# Fitting a nanobody to the helical face of ClpS

How can one binder cover exposed aromatic rings and aliphatic side chains while also satisfying the charges and amides between them? That is the problem posed by a largely helical site on the ATP-dependent Clp protease adapter protein ClpS from Bacteroidales. All structures and binding effects here come from computation, and none has been measured.

Target sequence: MSTHTRTIRSKHTQFKLKEPPMYNVIMHNDDVTTMDFVVYVLVRIFRKSEDDAETLMLKVHNEGSAIVGTYSQDIAQSKANYTMNLAKANNFPLQLTIEETR

Starting nanobody: ELQLVESGGGLVQAGGSLTVSCAASGFISSISVMGWSRQAPGKERELVAMIDSGGETLYADTVEGRFTISRDNAKNTLYLQMNSLKPEDTAMYYCVAERLRSGGGRFTVEEYWGQGTQVTVSG

The predicted pose of the binder on its target:
Amino acid sequence: MSTHTRTIRSKHTQFKLKEPPMYNVIMHNDDVTTMDFVVYVLVRIFRKSEDDAETLMLKVHNEGSAIVGTYSQDIAQSKANYTMNLAKANNFPLQLTIEETR
Amino acid sequence: ELQLVESGGGLVQAGGSLTVSCAASGFISSISVMGWSRQAPGKERELVAMIDSGGETLYADTVEGRFTISRDNAKNTLYLQMNSLKPEDTAMYYCVAERLRSGGGRFTVEEYWGQGTQVTVSG
Repeated sequence: MSTHTRTIRSKHTQFKLKEPPMYNVIMHNDDVTTMDFVVYVLVRIFRKSEDDAETLMLKVHNEGSAIVGTYSQDIAQSKANYTMNLAKANNFPLQLTIEETR
Repeated sequence: ELQLVESGGGLVQAGGSLTVSCAASGFISSISVMGWSRQAPGKERELVAMIDSGGETLYADTVEGRFTISRDNAKNTLYLQMNSLKPEDTAMYYCVAERLRSGGGRFTVEEYWGQGTQVTVSG
């Protein structure tokens, strides 16, 4: 529900432009996907440094899941889908989900 | 043995368009992912776009909606169509190819880079 008028038109200028909702991408642990593949994905797709990717990989392994990035909905879904398609092509059952932040 | 040669770079005005190409030759079989990476002066390399063997694509946030990656399997050529160019798109653009291997509880990556082609956006 939006109440601001006129300001939404061609310029998007006035108070209360709706900020797009952000989504967490959550990576889930499994018993088949190799740690090297997880690090590869975290670096190439989620743009982590190698050190941060290893830390996140261990978090997924030890805690069952972890947030690997936060993006707008379309980007989060695209990264999750691309990752799962790449995993499938390499015979890994890796699963990622997205959830709105709040 | 895999060779990647970029072309099509040049000087272009802000708001303009340019297509860069990457010709692949040599041992091309089993290339799993191809993509474009760029490096502006004084900046780290940034992955711009990826395309896998099934044709699925992924883009950096900074270029989403403006750039399109595609490939012509008959010509073994990768393309990056760049529209609505901005001065911040100025960089050396590198073609990257990766052969992903999995099996026996292992995962490895062979990564190949071209020499790069310069894109300069003025104005």

Residues are numbered sequentially along each chain, not by an antibody scheme. Every change is made in the binder, and each candidate is compared with the reference, the best design so far. At the outset, the binder's CDR2 lies against target Tyr82, while its CDR3 reaches across target Tyr40.

## The surface around target Tyr40 and Tyr82

What follows from changing Val33 to Tyr, Leu58 to Ile, Glu98 to Trp and Glu111 to Trp? Val33, in CDR1, grazes target Tyr40, Tyr82 and Leu86, and Leu58 rests against target Ile45, Ser78, Lys79 and Tyr82. Both glutamates form salt bridges with target Arg44, and Glu98 also hydrogen-bonds to Tyr40.

Predicted affinity falls sharply, and no reliable pose emerges. Replacing the arginine's charge partners with bulky rings is a plausible cause, though no change is isolated.

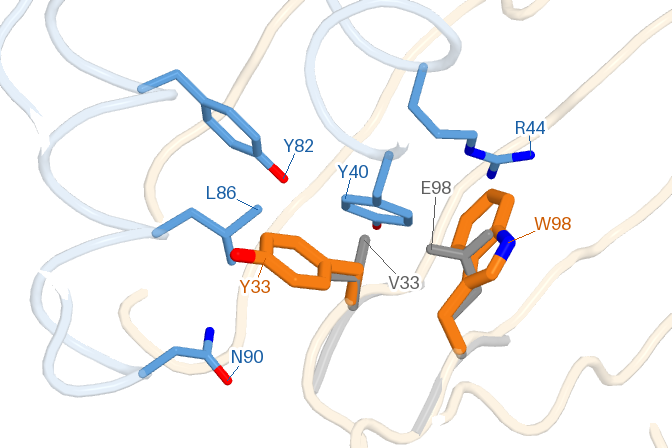
Val33 to Tyr and Glu98 to Trp are laid onto the reference pose, with old side chains gray, new ones orange, and target residues including Tyr40, Arg44 and Tyr82 blue. Throughout, dashed lines are the polar contacts of just the one model drawn; the text follows the consensus of the predictions, so the two can differ.

What does Thr57 to Ser do, at a CDR2 position that only brushes target Tyr82?

It gives a better predicted binder, which becomes the reference. Serine keeps the same faint contact, and framework Leu47 stops packing against target Arg44. Neither observation explains the gain.

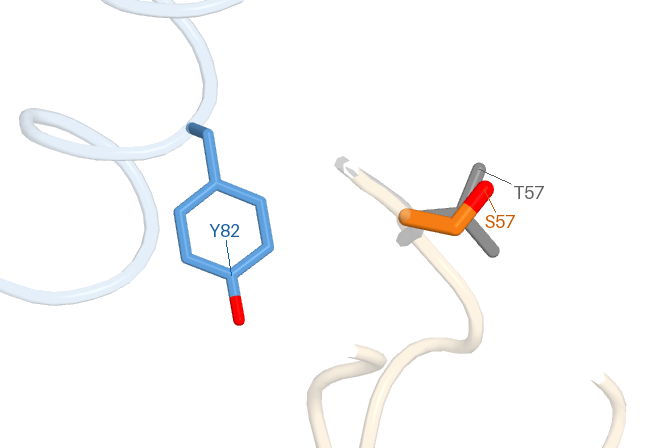
Thr57 to Ser is shown beside target Tyr82.

How does the site respond to Val33 to Ile, Met50 to Tyr and Leu58 to Trp? Val33 makes only light contact, while Met50 and Leu58 both lean on target Ile45 and Tyr82.

The calculation strongly disfavors this candidate and cannot place it with confidence. Two large rings may overfill a space that aliphatic chains already occupy.

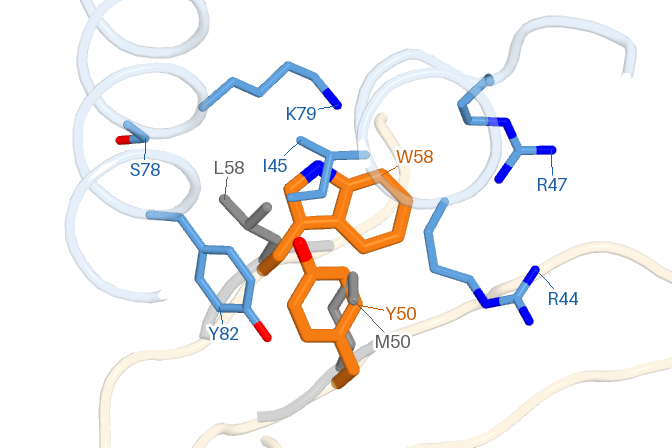
Leu58 to Trp and Met50 to Tyr are overlaid on the reference pose near target Ile45, Ser78, Lys79 and Tyr82.

## CDR3 and the loop at target Asn90

What is the effect of Val33 to Ile, Ser57 to Lys, Ser102 to Arg and Gly105 to Val? Ser102 hydrogen-bonds to the backbone and side chain of target Asn90 and lies against target Phe92. The other three merely skim the target.

The predicted loss is large, with no dependable pose. Arginine is probably too long to reproduce serine's close hydrogen bonding, although the other changes may contribute.

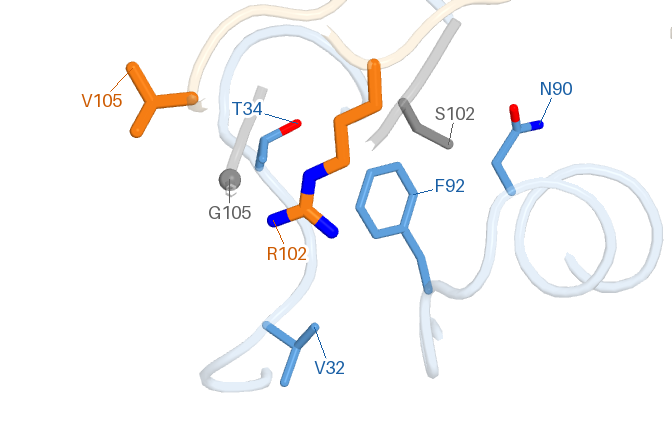
Ser102 to Arg and Gly105 to Val appear with target Val32, Thr34, Asn90 and Phe92.

And what of Ser53 to Thr, Ser57 to Thr and Ser102 to Asp? Ser53 has no steady partner, Ser57 grazes target Tyr82, and Ser102 bonds to target Asn90.

Predicted affinity is much lower, and the binding geometry is uncertain. Aspartate is short, but its carboxylate cannot donate a hydrogen bond as a hydroxyl can, which may be part of the cost.

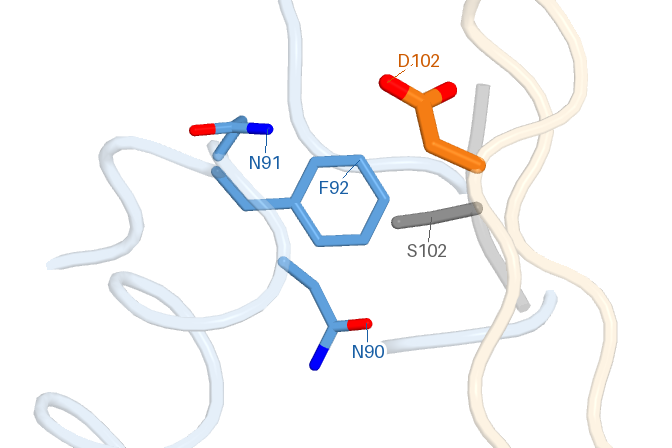
Ser102 to Asp is shown with target Asn90, Asn91 and Phe92.

How do Leu58 to Tyr, Glu98 to Asp, Arg106 to Phe and Phe107 to Trp fare together? Leu58 sits by target Tyr82, Glu98 engages target Tyr40 and Arg44, and Arg106 brushes target Thr34. Phe107 nestles among target Asp36, Phe37, Tyr40 and Phe92.

This is a far poorer predicted binder, without a trustworthy pose. Enlarging two well-packed residues while shortening a charged one could disturb both CDR2 and CDR3.

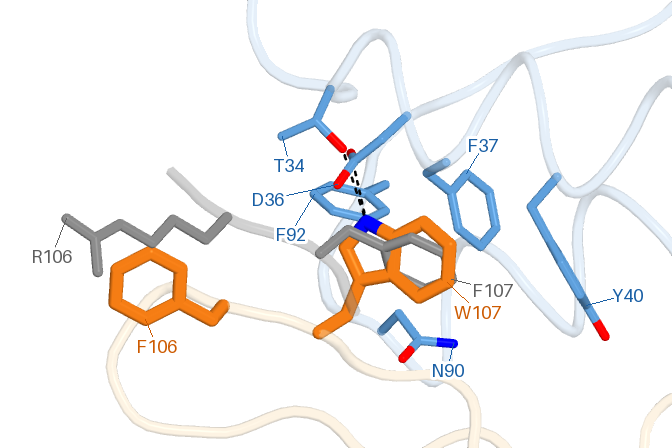
Phe107 to Trp and Arg106 to Phe are drawn near target Thr34, Asp36, Phe37, Tyr40 and Phe92.

What happens with Ser102 to Thr alone, which adds a methyl group beside the hydroxyl that serves target Asn90?

Predicted affinity falls. Threonine still contacts target Asn90 and Phe92, but the hydrogen bonds are gone. Its branch probably keeps the hydroxyl from pointing where serine's did, so retaining a functional group need not retain its interactions.

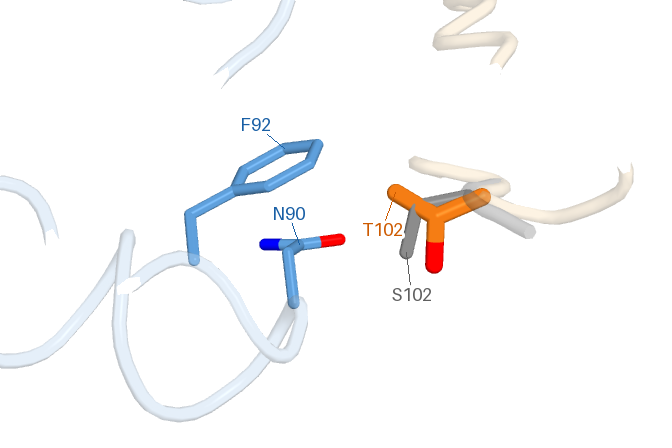
Ser102 to Thr appears beside target Asn90 and Phe92.

## CDR2 along the helix of target Tyr82

What comes of Ile51 to Leu, an exchange of isomers at a residue that scarcely reaches target Tyr82?

The calculation disfavors it. Leucine's contact is just as faint, so the interface offers no explanation. The shifted branch might affect packing within the nanobody.

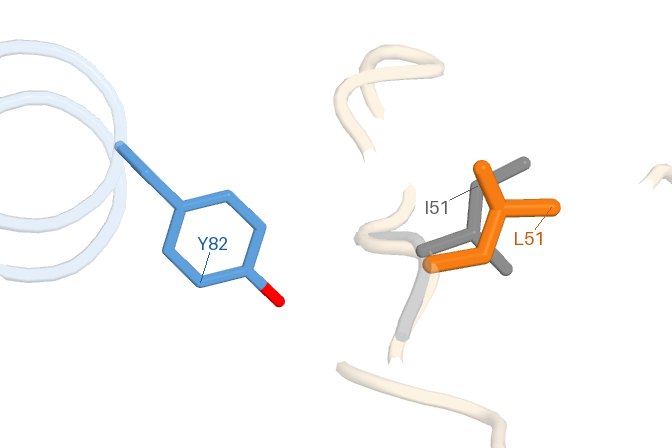
Ile51 to Leu is drawn with target Tyr82.

Where do Asp52 to Ala, Glu56 to Asn, Ser57 to Thr and Glu110 to Tyr lead? Asp52 and Glu56 lie against target Tyr82, Ser57 grazes it, and Glu110 has no lasting target contact.

The result is a predicted loss. Ala52 and Asn56 stay on Tyr82, Asn56 adds a hydrogen bond to target Asn85, and binder Met50 reaches target Arg44. However, binder Glu111 loses its salt bridge to Arg44, binder Leu47 its backbone hydrogen bond to target Arg47, and binder Ser102 its packing against target Asn90. These distant losses may outweigh the new contacts.

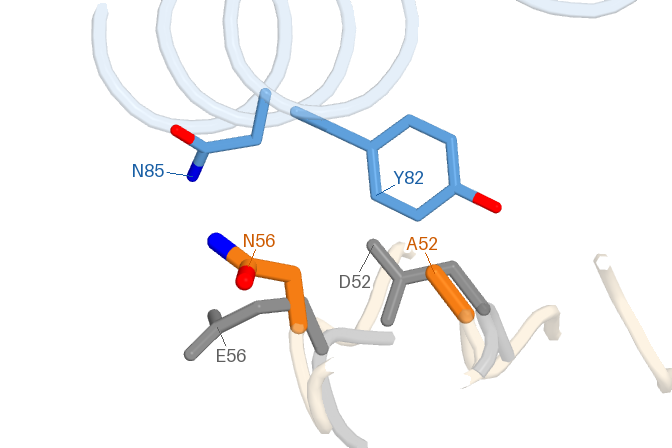
Glu56 to Asn and Asp52 to Ala are shown with target Tyr82 and Asn85.

What if Glu56 to Asn and Ser57 to Thr, both beside target Tyr82, come instead with Gly54 to Ser, at a position with no steady contact?

Predicted affinity rises, and all three changes enter the reference. Asn56 lies against target Tyr82 and Asn85, Ser54 has no regular partner, and binder Leu47 loses its backbone hydrogen bond. Wider coverage of the helix or an altered CDR2 turn could be responsible. Binder Glu111 also keeps its salt bridge this time.

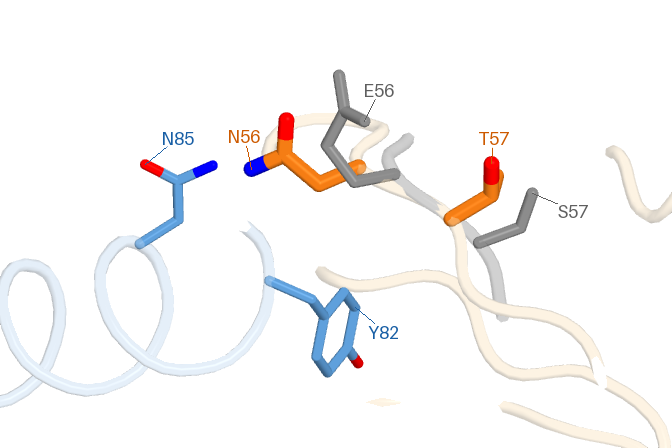
Glu56 to Asn and Ser57 to Thr appear near target Tyr82 and Asn85.

How does Asn56 to Glu behave by itself, replacing the amide that rests on target Tyr82 and Asn85?

Predicted affinity falls steeply. Glutamate makes only glancing contact with those residues, suggesting that the longer, charged chain settles poorly in this version of the loop.

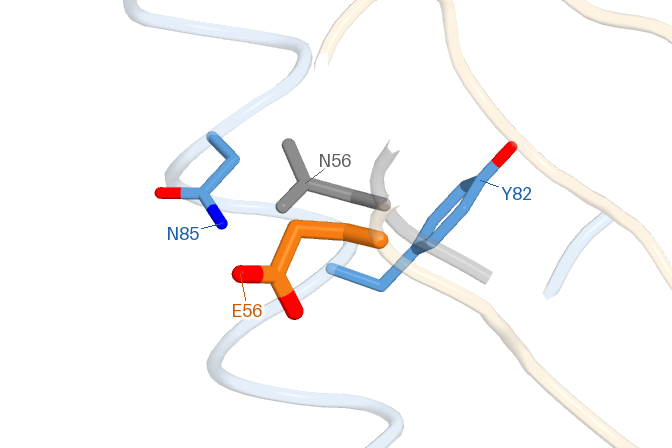
Asn56 to Glu is drawn beside target Tyr82 and Asn85.

What does Ser54 to Asn do, given that the serine has no steady target contact?

Predicted affinity is about the same, and the reference keeps serine. Asparagine finds no lasting partner either, consistent with a side chain facing solvent.

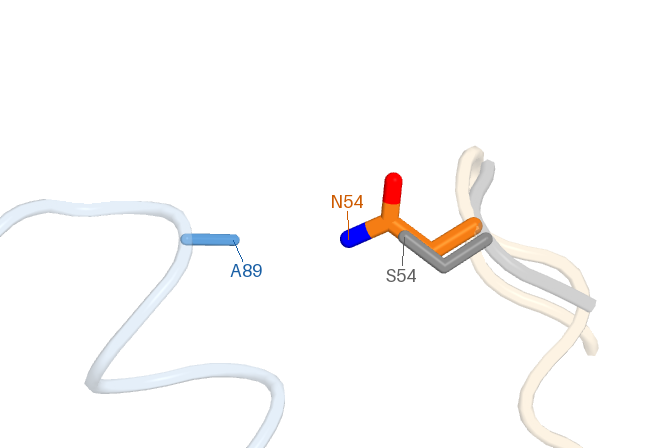
Ser54 to Asn is shown with target Ala89.

## The CDR3 aromatic patch and the CDR2 turn

What results from Asp52 to Ser, Ser102 to Asn, Gly105 to Leu and Phe107 to Leu? Asp52 now grazes target Tyr82 and Gly105 target Thr34, while Ser102 bonds to target Asn90 and Phe107 spans target Asp36, Phe37, Tyr40 and Phe92.

The candidate is a much poorer predicted binder. Ser52 settles against Tyr82, and Leu107 gains a backbone hydrogen bond to Asp36 but no longer reaches Phe92. Asn102 lacks the bonds to Asn90, and binder Leu100 leaves target Leu86. CDR3 seems to loosen along this edge of the site.

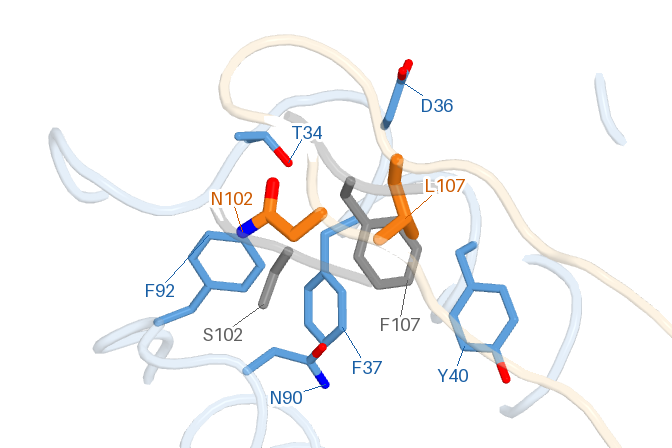
Phe107 to Leu and Ser102 to Asn appear with target Asp36, Phe37, Tyr40, Asn90 and Phe92.

What is the outcome of Ser53 to Thr, Gly55 to Asp and Glu110 to Tyr, all at positions without steady target contact?

Predicted affinity is lower. The new side chains also stay clear of the target, while binder Leu47 regains its backbone hydrogen bond and binder Leu58 loses contact with target Ser78. The cause is unclear, though replacing a flexible glycine could strain the turn.

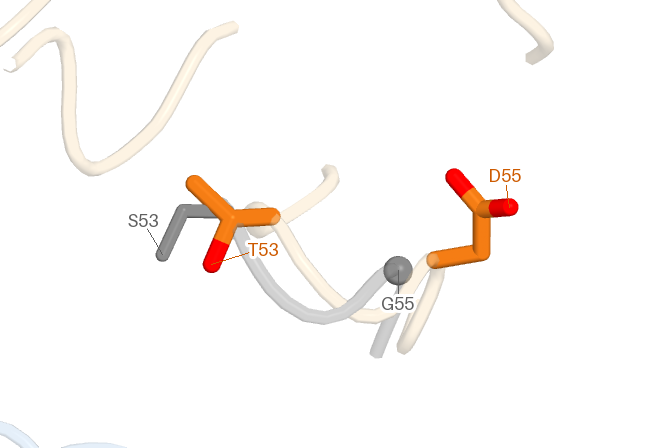
Ser53 to Thr and Gly55 to Asp are shown with no target residue near enough to draw.

How does the design respond to Asn56 to Leu, Leu100 to Pro and Phe107 to Arg? Asn56 touches target Tyr82 and Asn85, Leu100 spans target Tyr40 and Leu86, and Phe107 sits among the target's aromatic rings.

It is strongly disfavored by the calculation, which finds no convincing pose. Proline may distort CDR3, and arginine would bring a charge into a mostly nonpolar patch.

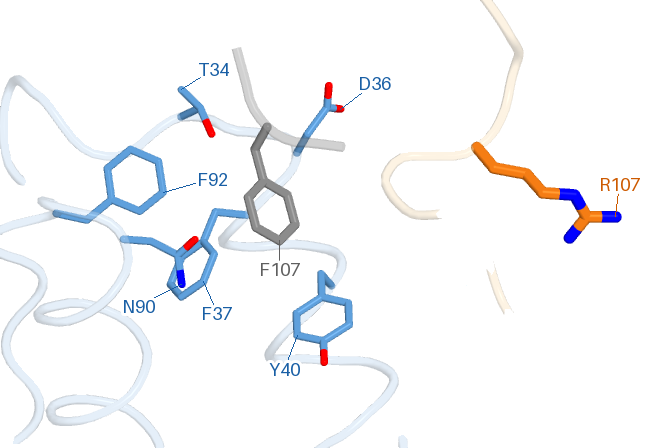
Phe107 to Arg is laid onto the reference pose near target Asp36, Phe37, Tyr40 and Phe92.

What do Asp52 to Ala, Ser54 to Asn, Asn56 to Glu and Tyr59 to Asp do together? Asp52 brushes target Tyr82, Asn56 rests on Tyr82 and target Asn85, and the other two lack steady partners.

They bring a predicted gain, and this candidate becomes the reference. Ala52 fits against Tyr82, while Glu56 contacts Tyr82 and hydrogen-bonds to Asn85. Asn54 grazes Asn85, Asp59 grazes target Arg47, and binder Leu47 recovers its backbone bond to that arginine.

Asn56 to Glu alone gave a large predicted loss, so its effect appears to depend on its neighbors. Removing Asp52 may relieve repulsion between nearby carboxylates, but no candidate isolates that pairing.

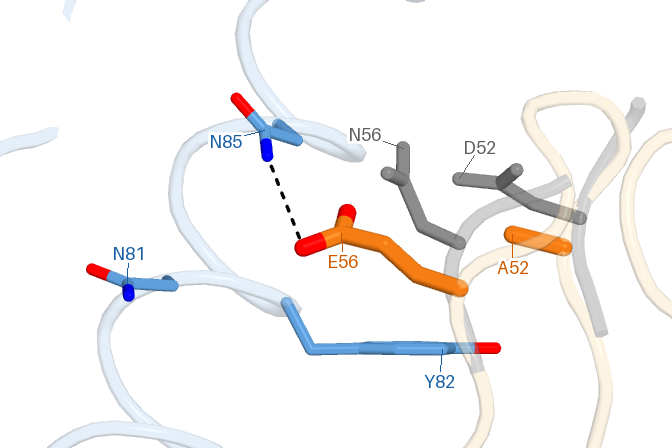
Asn56 to Glu and Asp52 to Ala are drawn with target Asn81, Tyr82 and Asn85.

## The rims at target Asn90 and Asn85

What follows from Glu98 to Asp, Ser102 to Met and Phe107 to Met? Glu98 engages target Tyr40 and Arg44, Ser102 bonds to target Asn90, and Phe107 covers the aromatic patch.

Predicted affinity is far lower. Asp98 keeps its partners, but Met102 loses Asn90, Met107 loses Tyr40 and target Phe92, and binder Leu100 leaves target Leu86. Target Asp36 gains a backbone hydrogen bond from Met107 and a salt bridge from binder Arg106, which apparently cannot compensate.

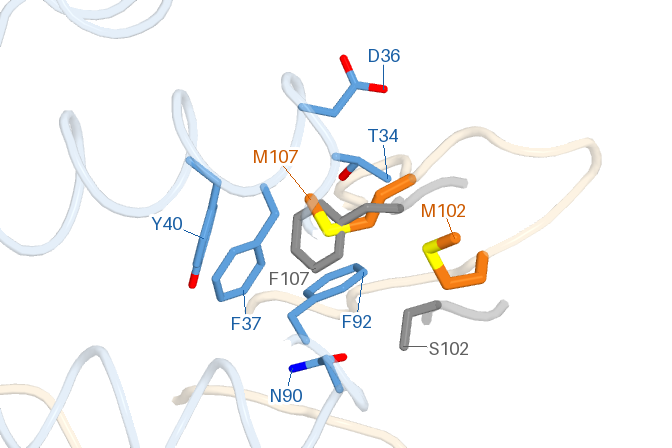
Phe107 to Met and Ser102 to Met are shown near target Asp36, Phe37, Tyr40, Asn90 and Phe92.

How do Glu56 to His, Leu58 to Trp, Ser102 to His and Arg106 to His fare? Glu56 and Ser102 bond to target Asn85 and Asn90 respectively, Leu58 lies between target Ile45 and Tyr82, and Arg106 skims target Thr34.

There is a large predicted loss, and the complex cannot be modelled reliably. The rings may crowd position 58 and upset hydrogen bonding at both rims.

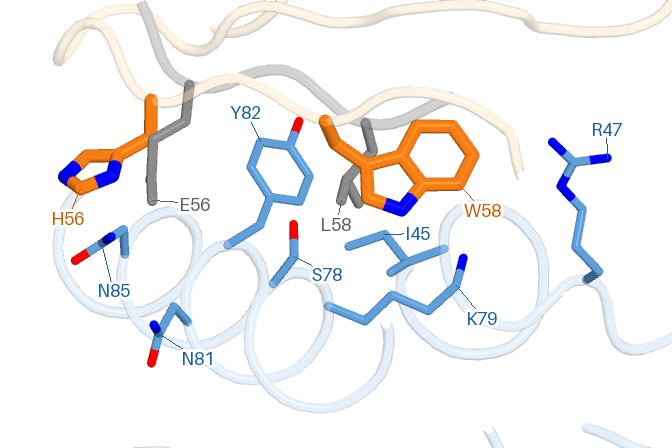
Leu58 to Trp and Glu56 to His appear with target Ile45, Ser78, Lys79, Tyr82 and Asn85.

What happens with Asn54 to Ala, Gly55 to Asp and Glu56 to Asn? Asn54 brushes target Asn85, Gly55 has no steady contact, and Glu56 touches target Tyr82 and bonds to Asn85.

The candidate is a poorer predicted binder. Asn56 preserves glutamate's contacts, while Ala54 and Asp55 have no regular partners. Binder Asp61 gains packing against target Ile75, and binder Val33 loses its packing against target Leu86. Both candidates carrying Asp55 are disfavored, which hints that glycine suits the turn, although that change never comes alone.

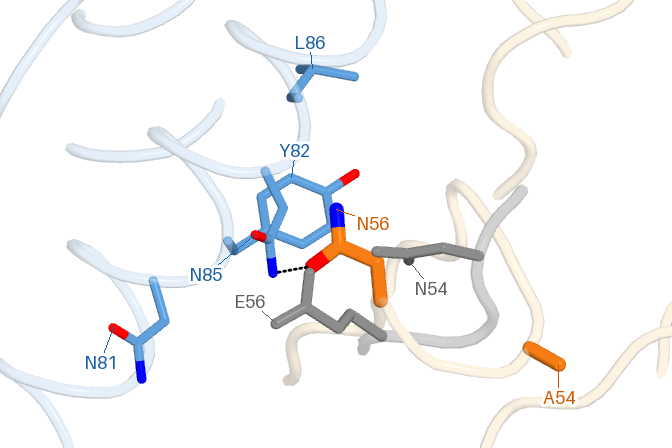
Glu56 to Asn and Asn54 to Ala are drawn with target Asn81, Tyr82, Asn85 and Leu86.

## The whole interface

The best design is the candidate that combines Ala52, Asn54, Glu56 and Asp59, and it is a far better predicted binder than the start. Because positions 56 and 57 have returned to their original residues, its net changes are Asp52 to Ala, Gly54 to Asn and Tyr59 to Asp.

Final nanobody: ELQLVESGGGLVQAGGSLTVSCAASGFISSISVMGWSRQAPGKERELVAMIASNGETLDADTVEGRFTISRDNAKNTLYLQMNSLKPEDTAMYYCVAERLRSGGGRFTVEEYWGQGTQVTVSG

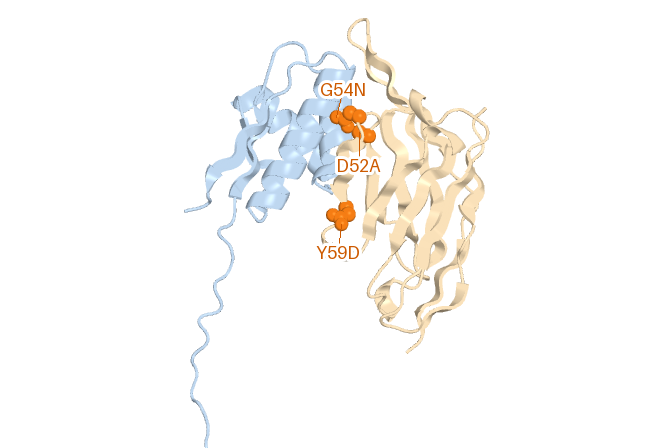
The final complex has the target in pale blue, the binder in pale orange, and side chains that differ from the start as orange spheres.

The predictions favor a binder with moderately sized nonpolar residues at the center. Met50 and Leu58 cover target Ile45 and Tyr82, Val33 and Leu100 meet target Leu86, and Leu100 and Val109 lie on target Tyr40. Phe107 reaches across target Phe37, Tyr40 and Phe92, which neither leucine nor methionine fully does. Candidates with larger rings at 50, 58 or 107 are strongly disfavored, though always alongside other changes.

Around that center, the predictions favor closely matched polar groups: acids at binder positions 98 and 111 for target Arg44, and the small hydroxyl of Ser102 for target Asn90, where even threonine brings a predicted loss. Position 56 calls for a polar residue facing target Tyr82 and Asn85, chosen together with its neighbors, and the most favored combination has Glu56 beside a small, neutral Ala52. The calculations also favor keeping Ile51 and, less certainly, Gly55, and avoiding trades that give up the CDR3 contacts with target Asn90 and Phe92 for new polar bonds elsewhere.